# Substitutions in a minibinder against a DUF4224 domain-containing protein

The target is a DUF4224 domain-containing protein from Marichromatium.

Target sequence: MSAFLSEEDIKRMTKRVRPSAQRRALDRMGVRYLTRPDGRPIVARATIEHSVTERSISPEPNWSAL

Starting binder: MEIEEFLKLSPKQQLKVIKKYIDSFSKVPPIYADAYIDELIDFMDVSPDKKATKKLFRKSKKGKEIIDYARKHSSKSTLNDLLSVVN

The two are predicted to dock like this:
């Protein structure tokens, strides 16, 4: 359904595999979501248009350089 | 490291990355600690040899420091995820 982000979209956006970690990332980004019974987040495309324009996605540090 | 890069590594190289992440946690600024922990969890989750990753974590001198940090400072959700990959 194009009204909601795909699972791959959420993985790319959050850079996380676990649903719980995806939800934590969405919380940090200020993106609202619904939670399925299995824990996977559901994000409406319209929500992304509002949330992303209000907050920059923080760059992830390169831990490999440590 | 991106998860896509990690998945292309051999199992032996994956364990080296996991060990480096565990051992380097003390150098991570606190504002990034939870994201760092999440990335470590992802690597342990996608690694094919769960017994080896768990053993590596348990034998590392720094593993306890990561658990202690999560208990004191991270969300319960983060702590539960961490315990699930290390136990």

All structures and binding outcomes described here are computed, not measured.

## 1. L7K, I41L, D45I and V46T

The first parent is the starting binder, in which I41 and D45 both lie against target R18, D45 forming a salt bridge. L7 and V46 make no lasting target contact. Checked in silico, the mutant looks like a downgrade, and the parent is kept. It cannot be placed reliably on the target, so contacts do not explain the loss.

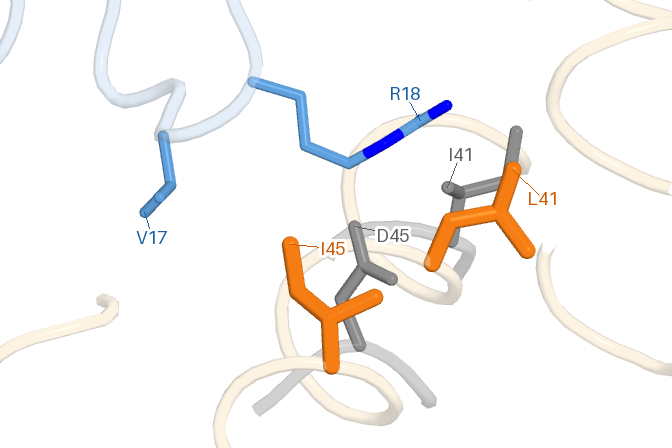
D45I and I41L are shown with target V17 and R18, with old side chains in gray, new ones in orange and target residues in blue. Throughout, dashed lines are the polar contacts of just the one model drawn; a bond that most other predictions lack is treated as absent in the text.

## 2. E2K, Y36E, D42Q and D45E

Binder E2, D42 and D45 form salt bridges with target K15, R16 and R18, respectively, while Y36 rests on target W63. With these substitutions, predicted binding goes down sharply, and none is retained. The mutant's pose is uncertain. Charge reversal beside K15, a neutralized partner for R16 and a missing ring at W63 could each contribute.

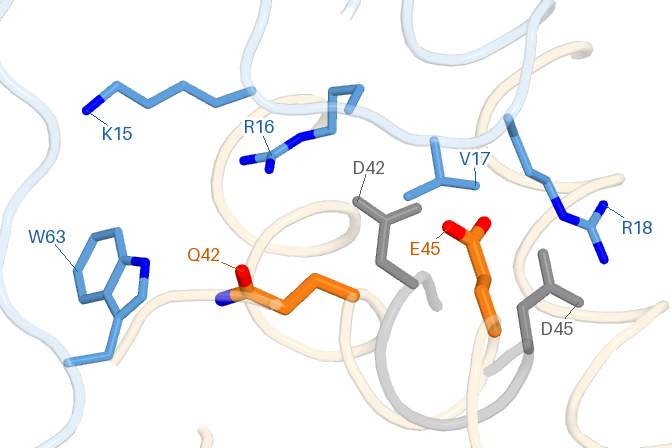
D42Q and D45E are overlaid on the parent's pose, with target K15, R16, V17, R18 and W63.

## 3. E2Q and E39L

Binder E2 pairs with target K15, and E39 hydrogen-bonds to target W63 while sitting near the like charge of target E60. The substitutions are predicted to leave the binder holding the target less tightly, so the parent stands. No dependable complex emerges. Losing the salt bridge or the hydrogen bond may outweigh any relief from repulsion.

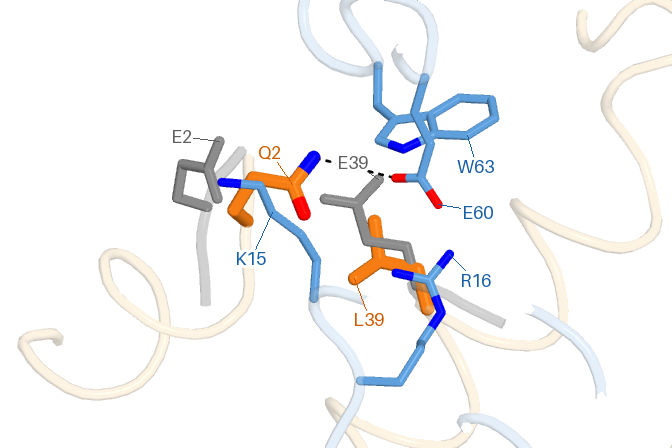
E39L and E2Q appear with target K15, R16, E60 and W63.

## 4. Y21K and D81E

Binder Y21 touches target W63, while D81 bridges target R18 and R24 and hydrogen-bonds to S20. Relative to the parent, the computed binding outcome is a loss, and both substitutions are dropped. The new contacts are unresolved. Glutamate keeps the charge but may be too long for this network, and lysine may replace the aromatic ring poorly.

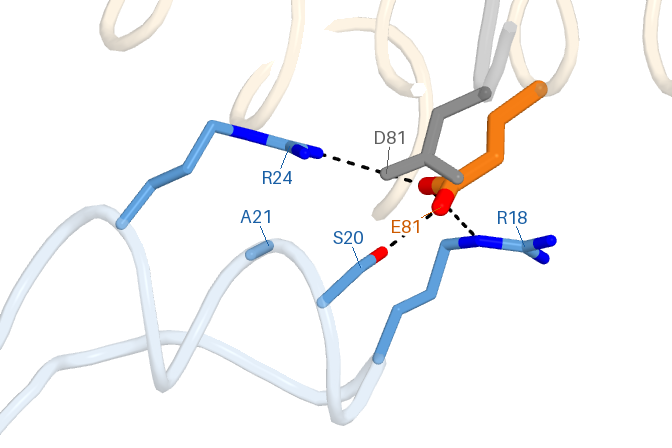
D81E is shown with target R18, S20, A21 and R24.

## 5. Y21R, I41L, D42Q and D81M

In the parent, Y21 contacts target W63 and I41 contacts target R18. D42 pairs with target R16, and D81 with target R18 and R24. The predicted outcome against the parent is a large loss, and the mutant is set aside. Its placement is unreliable, but removing acids and adding an arginine plausibly weakens attraction to this basic surface.

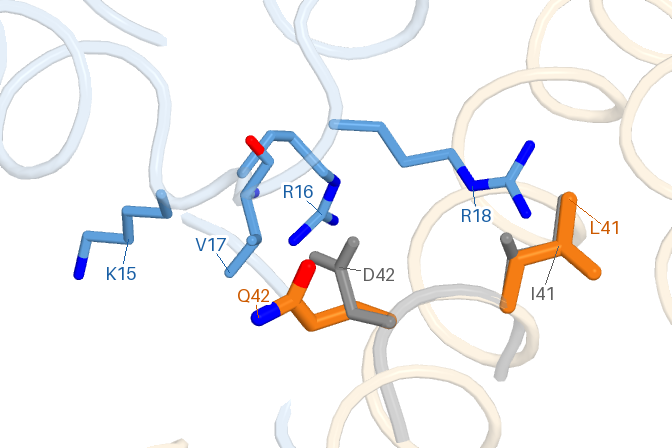
D42Q and I41L are superimposed on the parent's pose, with target K15, R16, V17 and R18.

## 6. Y32N

Y32, in binder helix 3, lies against the rings of target P61 and W63. In silico, Y32N looks like a step down in binding, so tyrosine stays. The model gives no trustworthy pose. A small, polar asparagine probably cannot supply the broad surface that tyrosine offers proline and tryptophan.

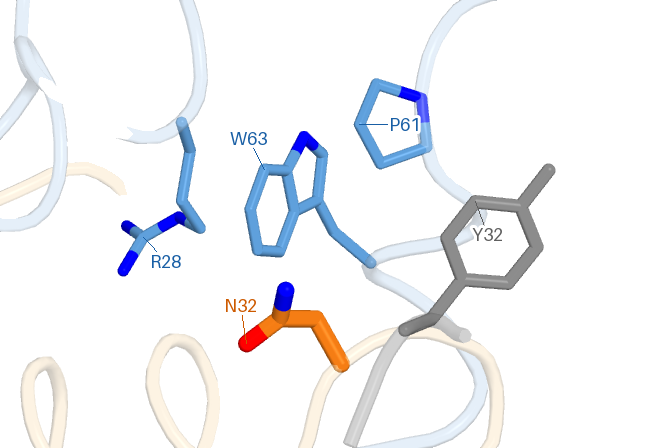
Y32N appears with target R28, P61 and W63.

## 7. I41E

I41, also in binder helix 3, rests against target R18. With I41E, modelled binding falls steeply, and the parent is kept. The mutant has no well-defined docking position. Although an acid might seem suited to arginine, this site may need nonpolar contact, and glutamate would add charge among binder D38, D42 and D45.

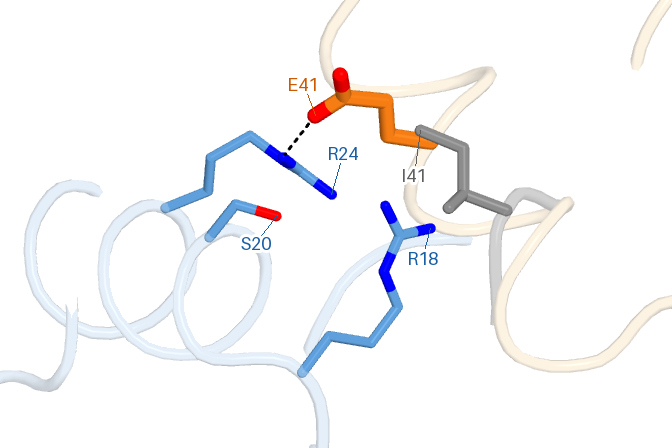
I41E is shown with target R18, S20 and R24.

## 8. D38W

Binder D38 touches target R16 and forms salt bridges with target R24 and R28. The prediction marks D38W as probably a much worse binder, and it is discarded. New contacts cannot be assigned. The likely cost is the lost negative charge, perhaps compounded by fitting a bulky indole among the arginines.

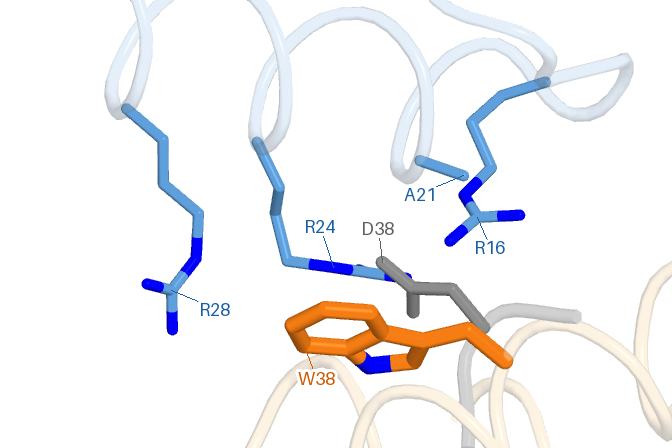
D38W is drawn with target R16, A21, R24 and R28.

## 9. S77E

S77, in binder helix 6, hydrogen-bonds to target R24 through its backbone and side chain. S77E is expected to leave the binder gripping the target more tightly, and the mutant becomes the parent.

E77 forms salt bridges with target R23 and R24 and lies against S20. Elsewhere, binder D38 gains contact with target A21, while binder K20 loses its hydrogen bond to the backbone of target L66. The gain probably comes from a longer, charged side chain reaching adjacent arginines on the target helix.

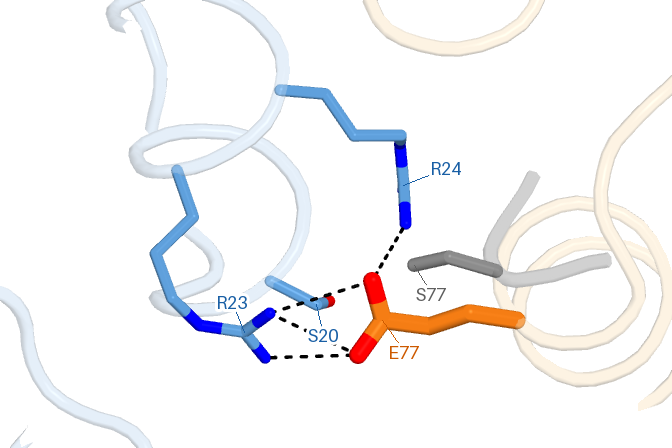
S77E is shown with target S20, R23 and R24.

## 10. L7K and T78L

Binder L7 has no persistent target partner, and T78 hydrogen-bonds to target R24. Compared with the parent, the computed binding outcome is a gain, and both substitutions are carried forward.

L78 now rests against R24, while K7 sits near the like charge of target K11. Leucine may suit the nonpolar stem of an arginine whose charge is already met by nearby binder acids. That makes T78L the more plausible contributor, although neither substitution is tested alone.

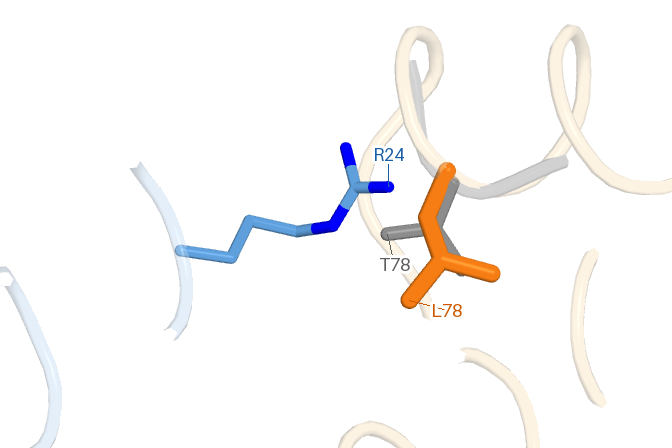
T78L appears with target R24.

## 11. I41L

Binder I41 still lies against target R18 in this parent. Checked computationally, I41L looks like a binding downgrade, and the parent is unchanged. L41 only grazes R18, which also loses its packing with binder D81 and its hydrogen bond with binder S84. Since leucine and isoleucine differ only in branching, side-chain shape here appears to influence how R18 sits among its partners.

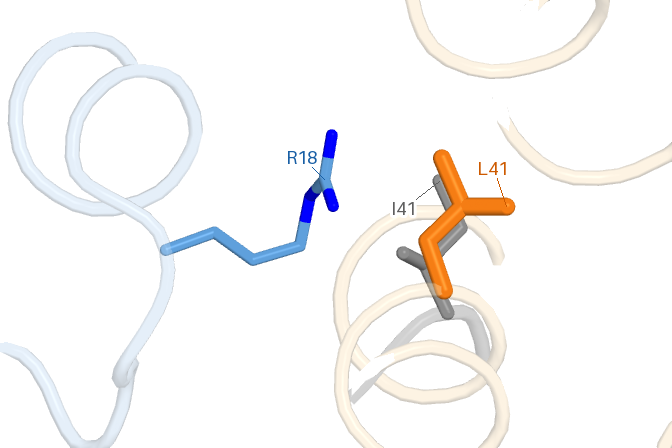
I41L is drawn with target R18.

## 12. D38R

Binder D38 now touches target R16 and A21 and pairs with target R24 and R28. With D38R, predicted binding drops a long way, so aspartate is retained. No reliable pose is found. Arginine would put a positive charge among the target's own, and together with D38W the result suggests a need for a small acid.

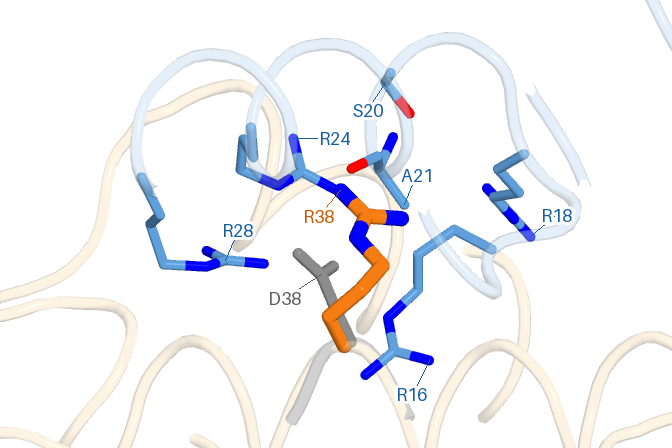
D38R is overlaid on the parent's pose, with target R16, R18, S20, A21, R24 and R28.

## 13. K7E and D81Y

Binder K7 lies near target K11, and D81 links target R18, S20 and R24. By prediction, this mutant is probably a far worse binder, and it is not adopted. Its bound geometry is unclear. K7E should ease repulsion, so replacing the D81 carboxylate with a large neutral ring is the likelier cause, though the effects are not separated.

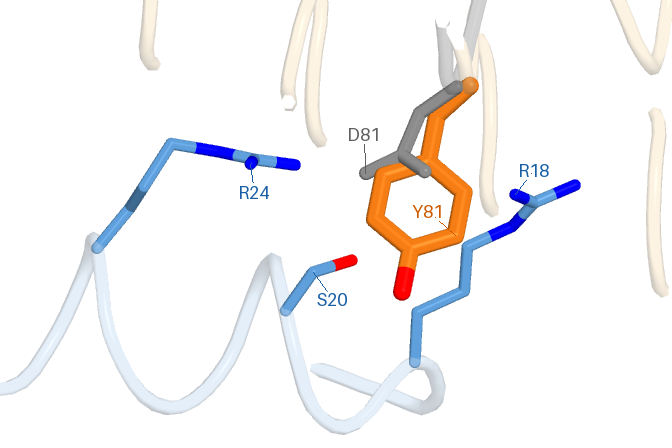
D81Y is superimposed on the parent's pose, with target R18, S20 and R24.

## 14. D38N, D45Q, E77N and D81G

Between them, these binder acids form salt bridges with target R18, R23, R24 and R28. The substitutions are predicted to leave the binder attached much less tightly, and the parent stands. The complex cannot be modelled with confidence. Amides can hydrogen-bond but carry no charge, and glycine may also loosen helix 6. Lost charge complementarity is a reasonable explanation, without implying that every acid is needed.

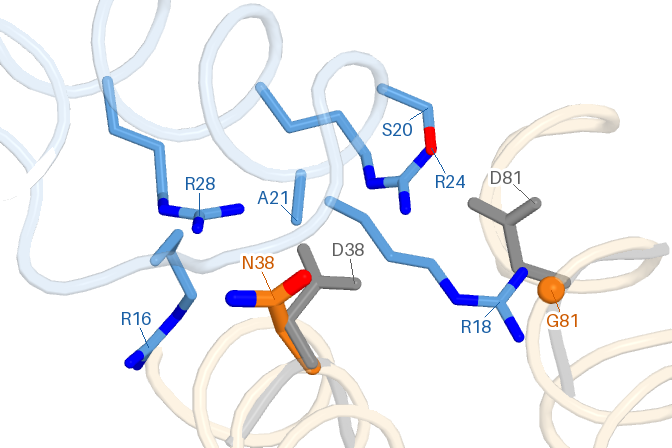
D38N and D81G are laid over the parent's pose, with target R16, R18, S20, A21, R24 and R28.

## 15. E39Q, I41L, D45V and K64R

In the parent, E39 only brushes target R16. I41 and D45 contact target R18, D45 through a salt bridge as well, and K64 has no stable target contact. Against the parent, the modelled binding outcome is a gain, and this mutant replaces it.

Q39 hydrogen-bonds to target R16 and rests on W63. L41 and V45 both lie against R18, while binder R64 remains unengaged. Target R18 gains a salt bridge and a backbone hydrogen bond from binder D38, and its own backbone bonds to binder D42. It loses its packing with binder D81 and its hydrogen bond with S84, and binder E77 no longer touches target S20.

Glutamine may suit position 39 because it is uncharged yet, unlike the leucine of mutant 3, can hydrogen-bond. D38 may compensate for the lost D45 salt bridge. I41L alone is unfavorable in the model, so its effect may depend on its neighbors, and no single substitution can be credited.

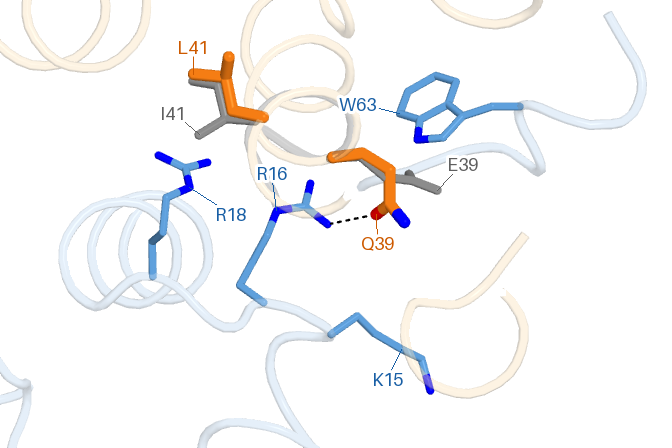
E39Q and I41L are shown with target K15, R16, R18 and W63, with the earlier binder overlaid on the mutant's pose.

## 16. D68N

D68, in binder helix 5, makes no sustained contact with the target. In silico, D68N looks like a wash, and the parent is kept. N68 is likewise unengaged, which probably explains why removing this charge matters little.

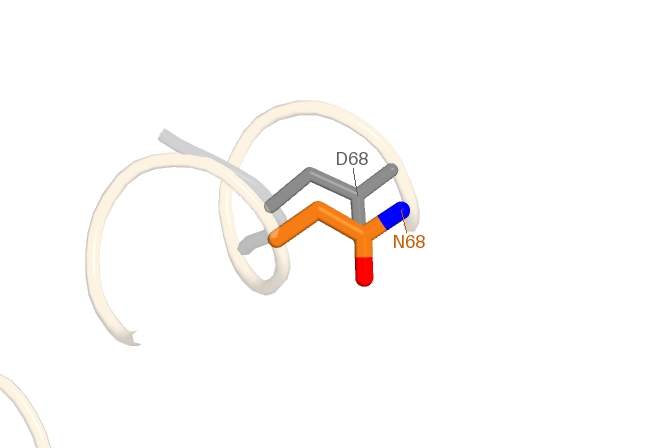
D68N is shown with no target residue near enough to draw.

## Final design

Mutant 15 is the best design overall, carrying L7K, E39Q, I41L, D45V, K64R, S77E and T78L. Its interface is modelled with confidence, and its predicted binding is far better than that of the starting binder.

Final sequence: MEIEEFKKLSPKQQLKVIKKYIDSFSKVPPIYADAYIDQLLDFMVVSPDKKATKKLFRKSKKGREIIDYARKHSSKELLNDLLSVVN

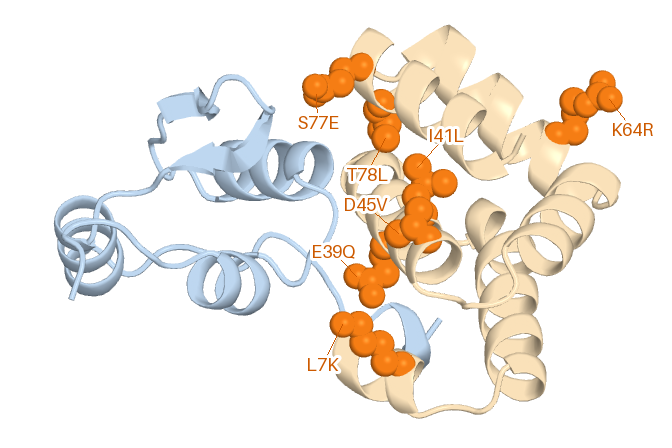
The whole final complex shows the target in pale blue and the binder in pale orange, with side chains that differ from the start as orange spheres.

## What the predictions favor

The predictions favor precisely placed acids facing the target's arginines. In the final model, binder D38 and D81 pair with target R18 and R24, D42 engages R18 and the adjoining loop backbone, and E77 reaches R23 and R24. Single substitutions support aspartate at 38 and glutamate at 77. The case for D42, D81 and E2, which pairs with target K15, rests on contacts and combined substitutions.

Uncharged contacts complete the interface. Binder Y21, Y32 and Y36 offer aromatic surfaces to target W63, with the most direct evidence for Y32. The favored combinations also place glutamine at 39 against target R16 and W63, leucine at 78 against R24, and nonpolar side chains at 41 and 45 against R18. Leucine at 41 fares well only alongside the other substitutions of mutant 15.

The predictions argue against a bulky or positive residue at 38, an acid at 41, removing the aromatic rings around target W63, and neutralizing several of the arginine-facing acids together.